# Editing a minibinder against a NusG domain-containing protein

The target, a NusG domain-containing protein from Bacteria division TA06: MVVLRAALAAGEYCVIFAGDEEFGRFPLSKDRTVHVPGPLGTTDVVIRQGSVRVVDSPCPHRVCVSMGEKRRSGETVACVPNRVLVLVCSRRGSGVDAITR

The starting binder, 82 residues long: DEHYTVKMLSFTVEVNGKTYDVEGWFIRKNGRPLAFIAQVINFAIEQYADDPDYAPYYSDDPENDRKDAEAVARKAIKERVQ

Backbone model:
Amino acid sequence: MVVLRAALAAGEYCVIFAGDEEFGRFPLSKDRTVHVPGPLGTTDVVIRQGSVRVVDSPCPHRVCVSMGEKRRSGETVACVPNRVLVLVCSRRGSGVDAITR
Amino acid sequence: DEHYTVKMLSFTVEVNGKTYDVEGWFIRKNGRPLAFIAQVINFAIEQYADDPDYAPYYSDDPENDRKDAEAVARKAIKERVQ
């Protein structure tokens, strides 16, 4: 990770897409597990202590699990074979959004 | 608040004589390109429109999203495999 990624504003919520469709929006301030349906089965997305990660997925290579925790606005984690995209977002107008512009 | 849209794209690109299957999302924020997030077999492409090395590949016209994604993917793959 280069310095540019470290300048991103803290994420406030995430938006989860199943394929091309928005599945839901979830505040990062409220710990929870989100079970996201996909063509291969369920992808488990965990929100904890202001971050989000994929902890389990039926994807054969588990690339999404290996992406780890994301907490800054503009960061993503994706399970492409199961069609799940998690996007970290912020509404704060005073925050820096240089990398996600 | 912020408006996000996504478009799933699937295509192939050729880099150094080899063909790569690419699948991912072209993401827009408030109508402007934000990123192309994709996977090639066992590695990810995570390229953002504000990265100076990739910004020129992103246009504002959604009709170019596939062409833009293809260019981003080709560059990212070339950097990975060289």
């Amino acid at each position: 990770m280069v310095v540019l990624r470290a300048a991103l504003a803290a994420g406030e919520y995430c938006v989860i897409f199943a394929g091309d469709e928005e599945f839901g929006r979830f505040p990062l301030s409220k710990d929870r597990t989100v079970h996201v349906p996909g063509p291969l089965g369920t992808t488990d997305v965990v929100i904890r202590q202001g971050s989000v990660r994929v902890v389990d997925s039926p994807c054969p290579h588990r690339v999404c699990v290996s992406m780890g925790e994301k907490r800054r606005s503009g960061e993503t984690v994706a399970c492409v074979p199961n069609r799940v995209l998690v996007l970290v977002c912020s509404r704060r107008g005073s925050g820096v959004d240089a990398i996600t512009r | 608040d912020e408006h996000y849209t996504v478009k799933m794209l699937s295509f192939t690109v050729e880099v150094n004589g080899k063909t790569y299957d690419v699948e991912g999302w072209f993401i827009r924020k408030n109508g402007r390109p934000l990123a192309f997030i994709a996977q090639v077999i066992n590695f990810a492409i995570e390229q953002y429109a504000d990265d100076p090395d990739y910004a020129p590949y992103y246009s504002d016209d959604p009709e170019n999203d596939r062409k833009d994604a293809e260019a981003v993917a080709r560059k990212a793959i070339k950097e990975r495999v060289q």

The starting binder meets the target with four β-strands. Binder W25, I27, I37 and Q39 cover a largely nonpolar patch made of target V63, T76, A78, V80 and L85. Around it, binder Y4 lies against target L87 and C89, and binder E46 against target M67. Binder E23 and K29 form salt bridges with target R83 and D97, respectively.

All structures and outcomes here are computed predictions, and none has been confirmed by experiment. Each mutant is made from the best design so far, called the incumbent, and compared with it.

## The central strands

Suppose I27F/P33T is introduced into the binder. What happens to its binding?

Result: It probably weakens. Binder I27 rests on target L85, while P33 has no consistent partner, and the mutant cannot be placed on the target with confidence. Phenylalanine may be too bulky, or losing proline may disturb the fold, but the two effects cannot be separated.

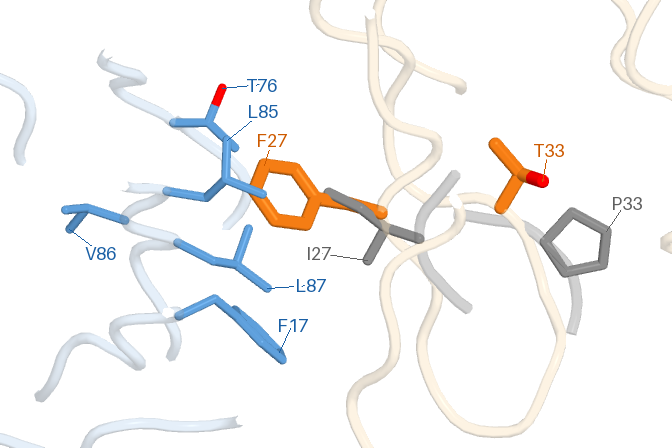
I27F/P33T near target T76, L85 and L87, with old side chains gray, new ones orange and target residues blue. These views use one predicted model apiece and draw its polar contacts as dashes; the text follows the consensus of the predictions, so the two can differ.

Does L34K bring about stronger binding than the incumbent's?

Result: No, predicted binding is about the same. Binder L34 only grazes target L87, and lysine finds no lasting partner, so little seems to be at stake. Binder E46 also loses contact with target M67. The starting design stays.

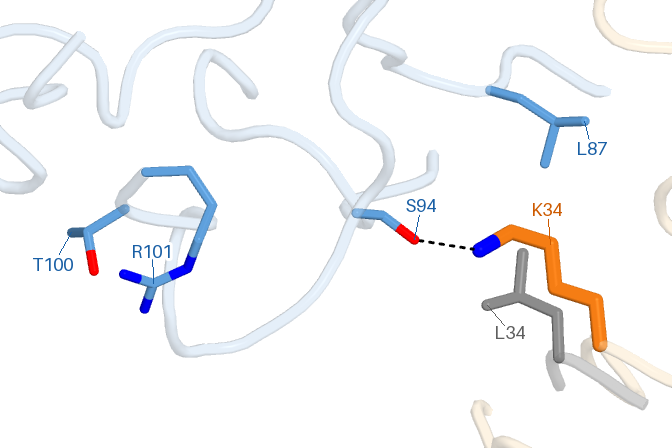
L34K with target L87, S94, T100 and R101.

Does Q39M strengthen or weaken the complex?

Result: It weakens it, by prediction. Methionine keeps glutamine's contacts with target V63 and V80 and adds P81. The binder also repositions, and its E2 gains a hydrogen bond to the backbone of target S90. These gains do not explain the decline, though a nonpolar neighborhood evidently need not favor a nonpolar side chain.

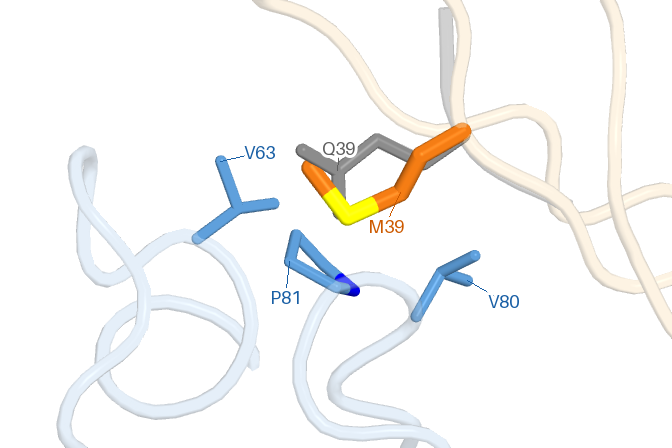
Q39M beside target V63, V80 and P81.

How does the Q39E mutant bind compared with the incumbent?

Result: It is predicted to bind more tightly. Glutamate touches the same three target residues as methionine, so its advantage may lie in keeping glutamine's shape and a polar tip. Farther off, binder E2 gains hydrogen bonds to target S73 and S90, while binder M8 and W25 let go of target G19, and W25 of V84. Q39E is carried forward.

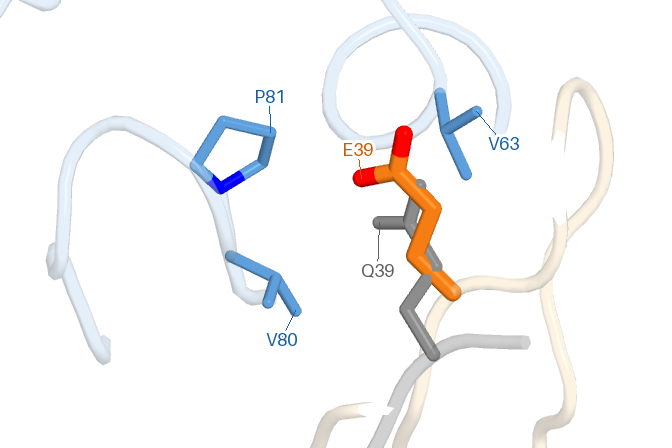
Q39E beside target V63, V80 and P81.

## The rim and the first strand

Suppose the binder now takes E46D/D61E. How does binding respond?

Result: It is likely to weaken. In the incumbent, binder E46 both lies against target M67 and forms a salt bridge with target K70. Aspartate, one carbon shorter, keeps the bridge but loses M67. That is a plausible cause, since binder position 61 has no regular target contact in either form, but D61E cannot be excluded.

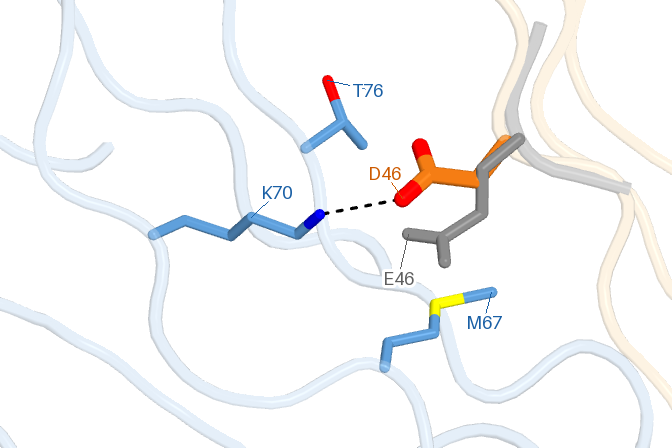
E46D with target M67, K70 and T76.

Does K29E give stronger binding?

Result: No, modelled binding weakens. By this stage binder K29 merely brushes target S73, and glutamate has no stable partner. The binder settles differently: its E2 loses the hydrogen bonds to target S73 and S90, and its first strand meets target V15, D20 and R25. Reversing a peripheral charge may be enough to disturb that strand's placement.

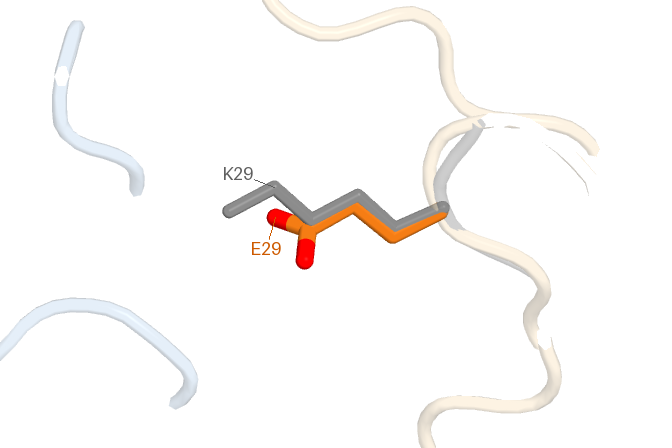
K29E, with the old binder laid onto the new pose and no target residue near enough to draw.

Does R66Q strengthen or weaken the complex?

Result: Neither, according to the prediction. Position 66 lies on the binder's helix and makes no persistent target contact as arginine or glutamine, which fits the indifference to its charge. The incumbent stands.

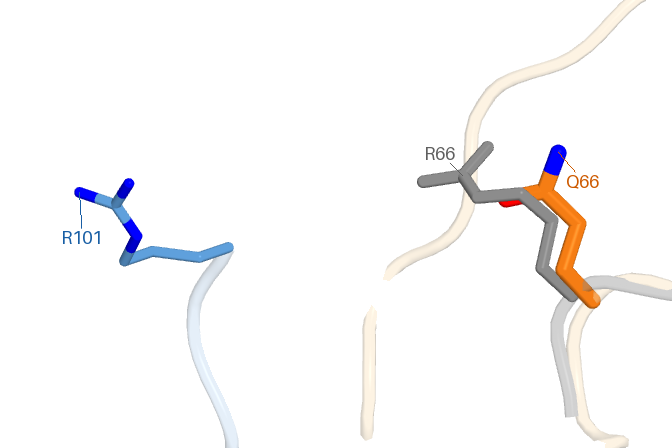
R66Q with target R101.

How does K7R/I41G compare with the incumbent?

Result: It is predicted to bind far more tightly. Binder K7 leans on target I99. Arginine keeps that contact and adds a hydrogen bond to the backbone of target R101, a job suited to its several donor groups. Binder loop position 41 only skims target H61 and V63 before and after, though glycine could ease the turn. Neither edit can be credited alone, and both are carried forward.

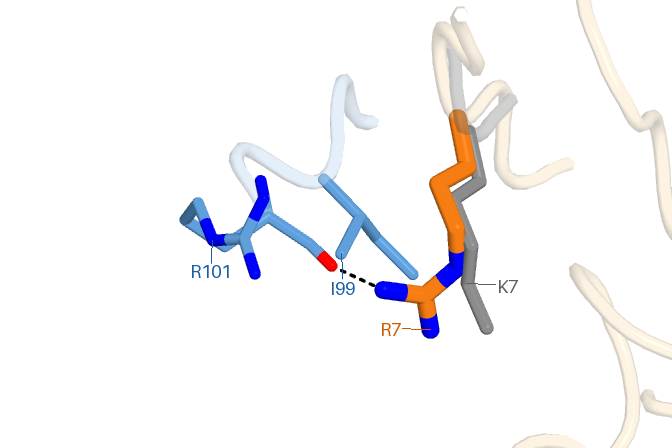
K7R beside target I99 and R101.

What happens to binding if D1I is introduced?

Result: It probably weakens. Neither aspartate nor isoleucine at the binder's N-terminus holds on to the target, so the contacts offer no explanation.

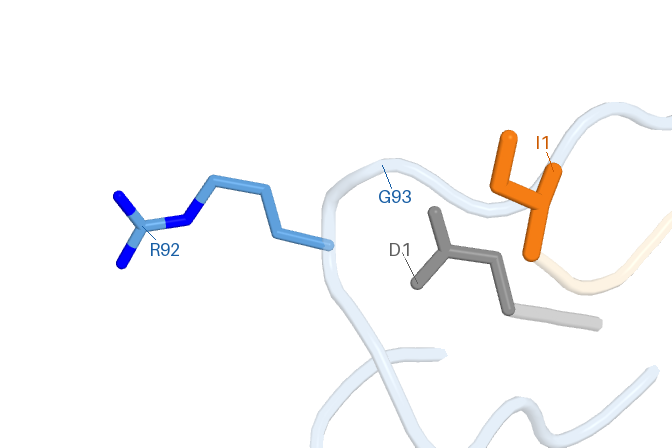
D1I with target R92 and G93.

## The fourth strand and its surroundings

Does E46Y bring about stronger binding?

Result: No, computed binding is much weaker. Tyrosine still meets target M67 and adds a hydrogen bond to the backbone of target A78, but gives up the K70 salt bridge. Binder I37 also loses target M67 and T76, and binder V6 loses A98, although binder I27 gains L85. The ring may crowd its neighbors as well as removing a useful charge.

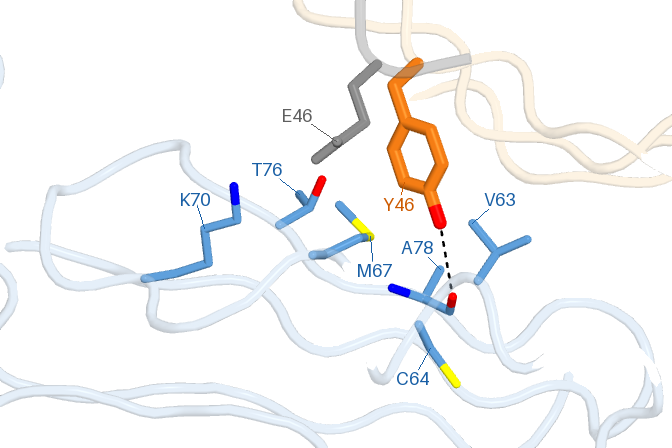
E46Y among target V63, M67, K70, T76 and A78.

Does F43L strengthen or weaken the complex?

Result: It is expected to weaken it greatly. Both side chains make only glancing contact with target V63, and binder E39 even gains a hydrogen bond to the backbone of target V80. The contacts do not account for the loss. Phenylalanine may instead support the binder's own structure.

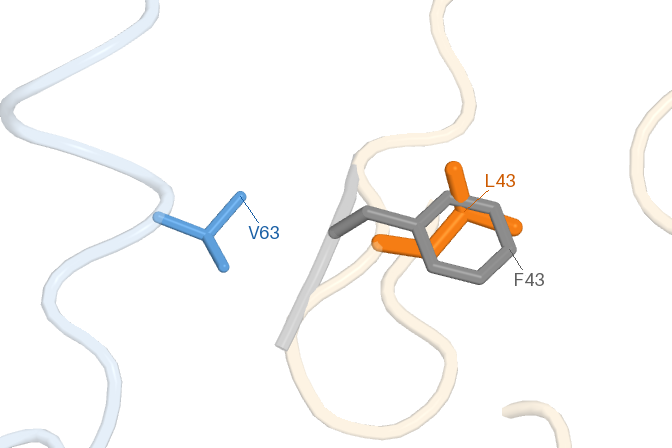
F43L next to target V63.

How does E23A/E46R bind relative to the incumbent?

Result: Much more weakly, in the prediction. Alanine loses binder E23's salt bridge with target R83 and most of its contact with V80. Arginine at binder position 46 retains target M67 but puts a positive charge where glutamate pairs with K70. Binder V6 and I27 also lose contacts, while binder M8 and W25 return to target G19. Two salt bridges vanish together, so the cost of each is unknown.

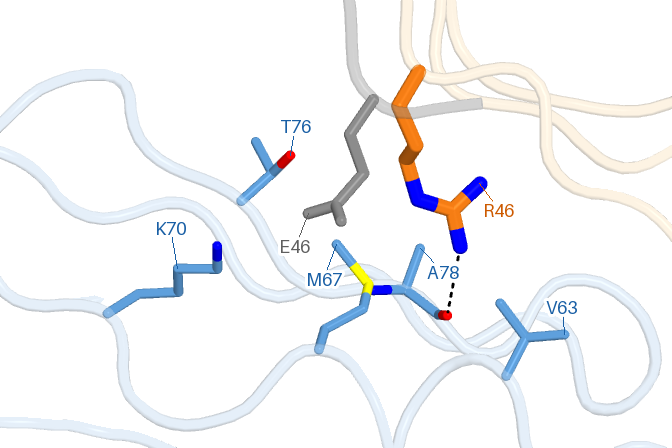
E46R among target V63, M67, K70, T76 and A78.

Suppose Y4F/K29H is made. What becomes of binding?

Result: Probably little changes. Phenylalanine loses binder Y4's hydrogen bond to target S73 and gains contact with G74. It keeps the packing against target L87, C89 and V96 and the backbone pairing with G95 and D97, suggesting that the hydroxyl is dispensable. Histidine, like lysine, just brushes target S73. Neither edit is kept.

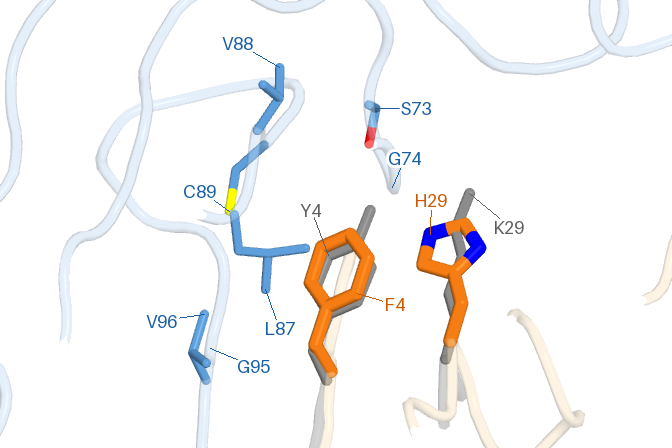
Y4F/K29H near target S73, G74, L87, C89, G95 and V96.

Does D50I produce stronger binding?

Result: No, predicted binding falls sharply. This binder loop position shows no sustained target contact with either residue, so the cause is unclear. Aspartate often stabilizes turns, a role that isoleucine fills poorly.

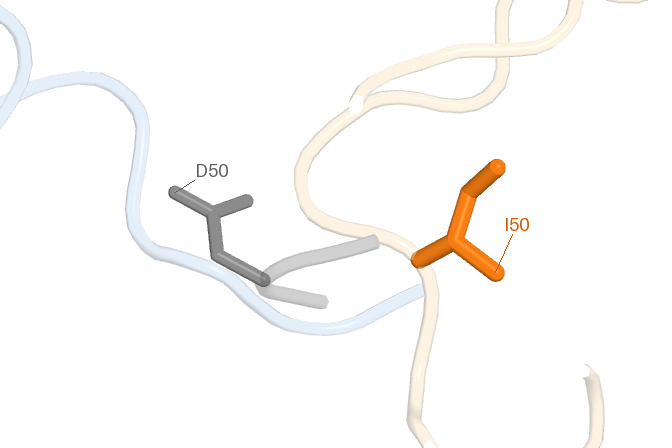
D50I, with the old binder laid onto the new pose and no target residue within drawing range.

Does F43Y/E46D strengthen or weaken the complex?

Result: It weakens it greatly, as modelled. Binder D46 again keeps target K70 and loses M67, while Y43 grazes target V63 as phenylalanine does. Both positions have already figured in setbacks, and either edit could contribute.

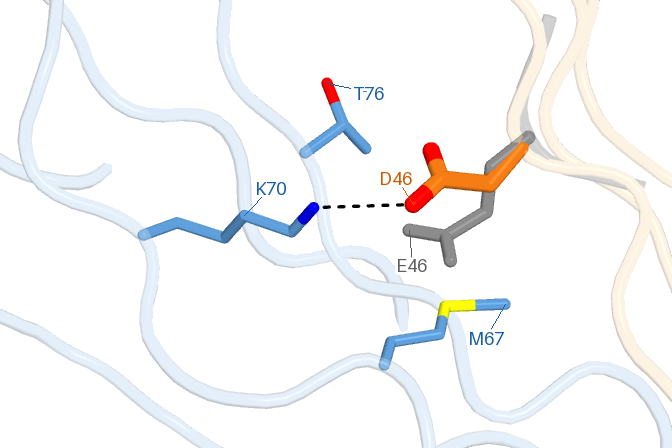
E46D beside target M67, K70 and T76.

## Strands facing the target's C-terminus

How does R7W/W25Y bind compared with the incumbent?

Result: It is predicted to bind more tightly. Tryptophan at binder position 7 trades arginine's contacts with target I99 and R101 for packing against T100. The smaller ring at binder position 25 keeps target A78, V80 and L85, gives up R83 and gains I99.

The backbone pairing changes too. Binder V6 leaves target D97 and A98 and takes up I99, which binder T5 releases, and V6 and M8 both form backbone hydrogen bonds with target T100. Tyrosine may make room for I99 to join the nonpolar patch, though neither edit is tested alone. Both are kept.

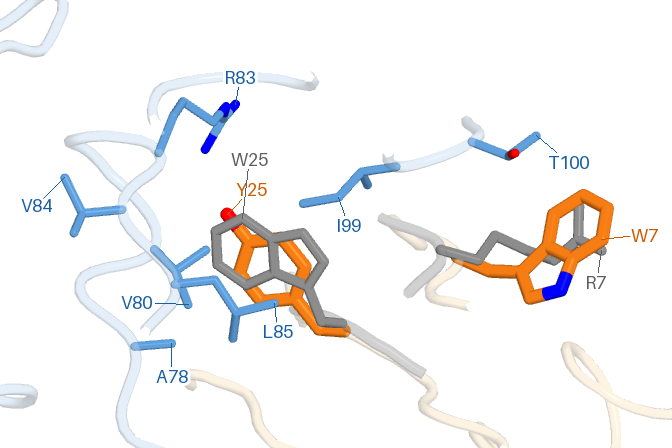
R7W/W25Y with target A78, V80, R83, L85, I99 and T100.

## The whole interface

The best design overall carries K7W, W25Y, Q39E and I41G. Its interface is modelled with confidence, and it is predicted to bind far better than the starting design.

Its sequence: DEHYTVWMLSFTVEVNGKTYDVEGYFIRKNGRPLAFIAEVGNFAIEQYADDPDYAPYYSDDPENDRKDAEAVARKAIKERVQ

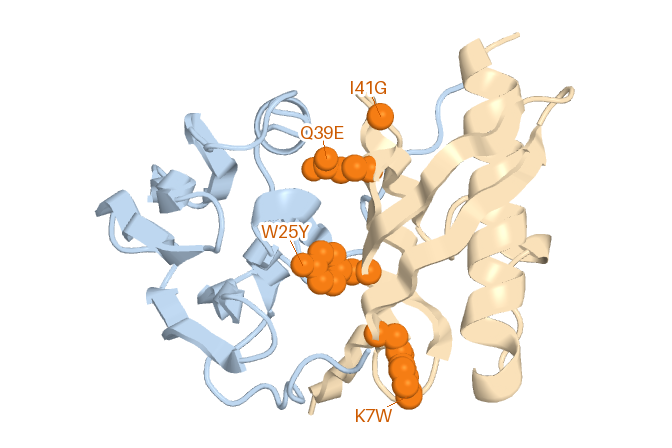
The final complex, with the target pale blue, the binder pale orange and side chains that differ from the start as orange spheres.

The predictions favor a first strand that pairs backbone to backbone with target G95, D97 and T100. Along it, binder E2 hydrogen-bonds to target S73, S90 and S94, and position 4 offers an aromatic ring to target L87, C89 and V96. Binder V6 and Y25 cover target L85 and I99, and tryptophan at 7 is favored together with that tyrosine. Binder I27 and I37 supply aliphatic contacts with target T76.

Around this center, the predictions favor glutamates: binder E23 against target V80 and R83, E39 against V63, V80 and P81, and E46 against M67 and K70. At position 46, only glutamate among the residues tried supplies both the packing and the salt bridge. Binder F43 and D50 are worth retaining, the latter pairing with target R5 in the final model, and G41 accompanies the large predicted gain.

The predictions argue against methionine at binder position 39, glutamate at 29, isoleucine at 1 or 50, leucine at 43, the I27F/P33T pair, and a shorter, aromatic or positive side chain at 46. Binder positions 34 and 66 tolerate the edits tried, but sparse contact with the target is no guarantee that a position is free to change.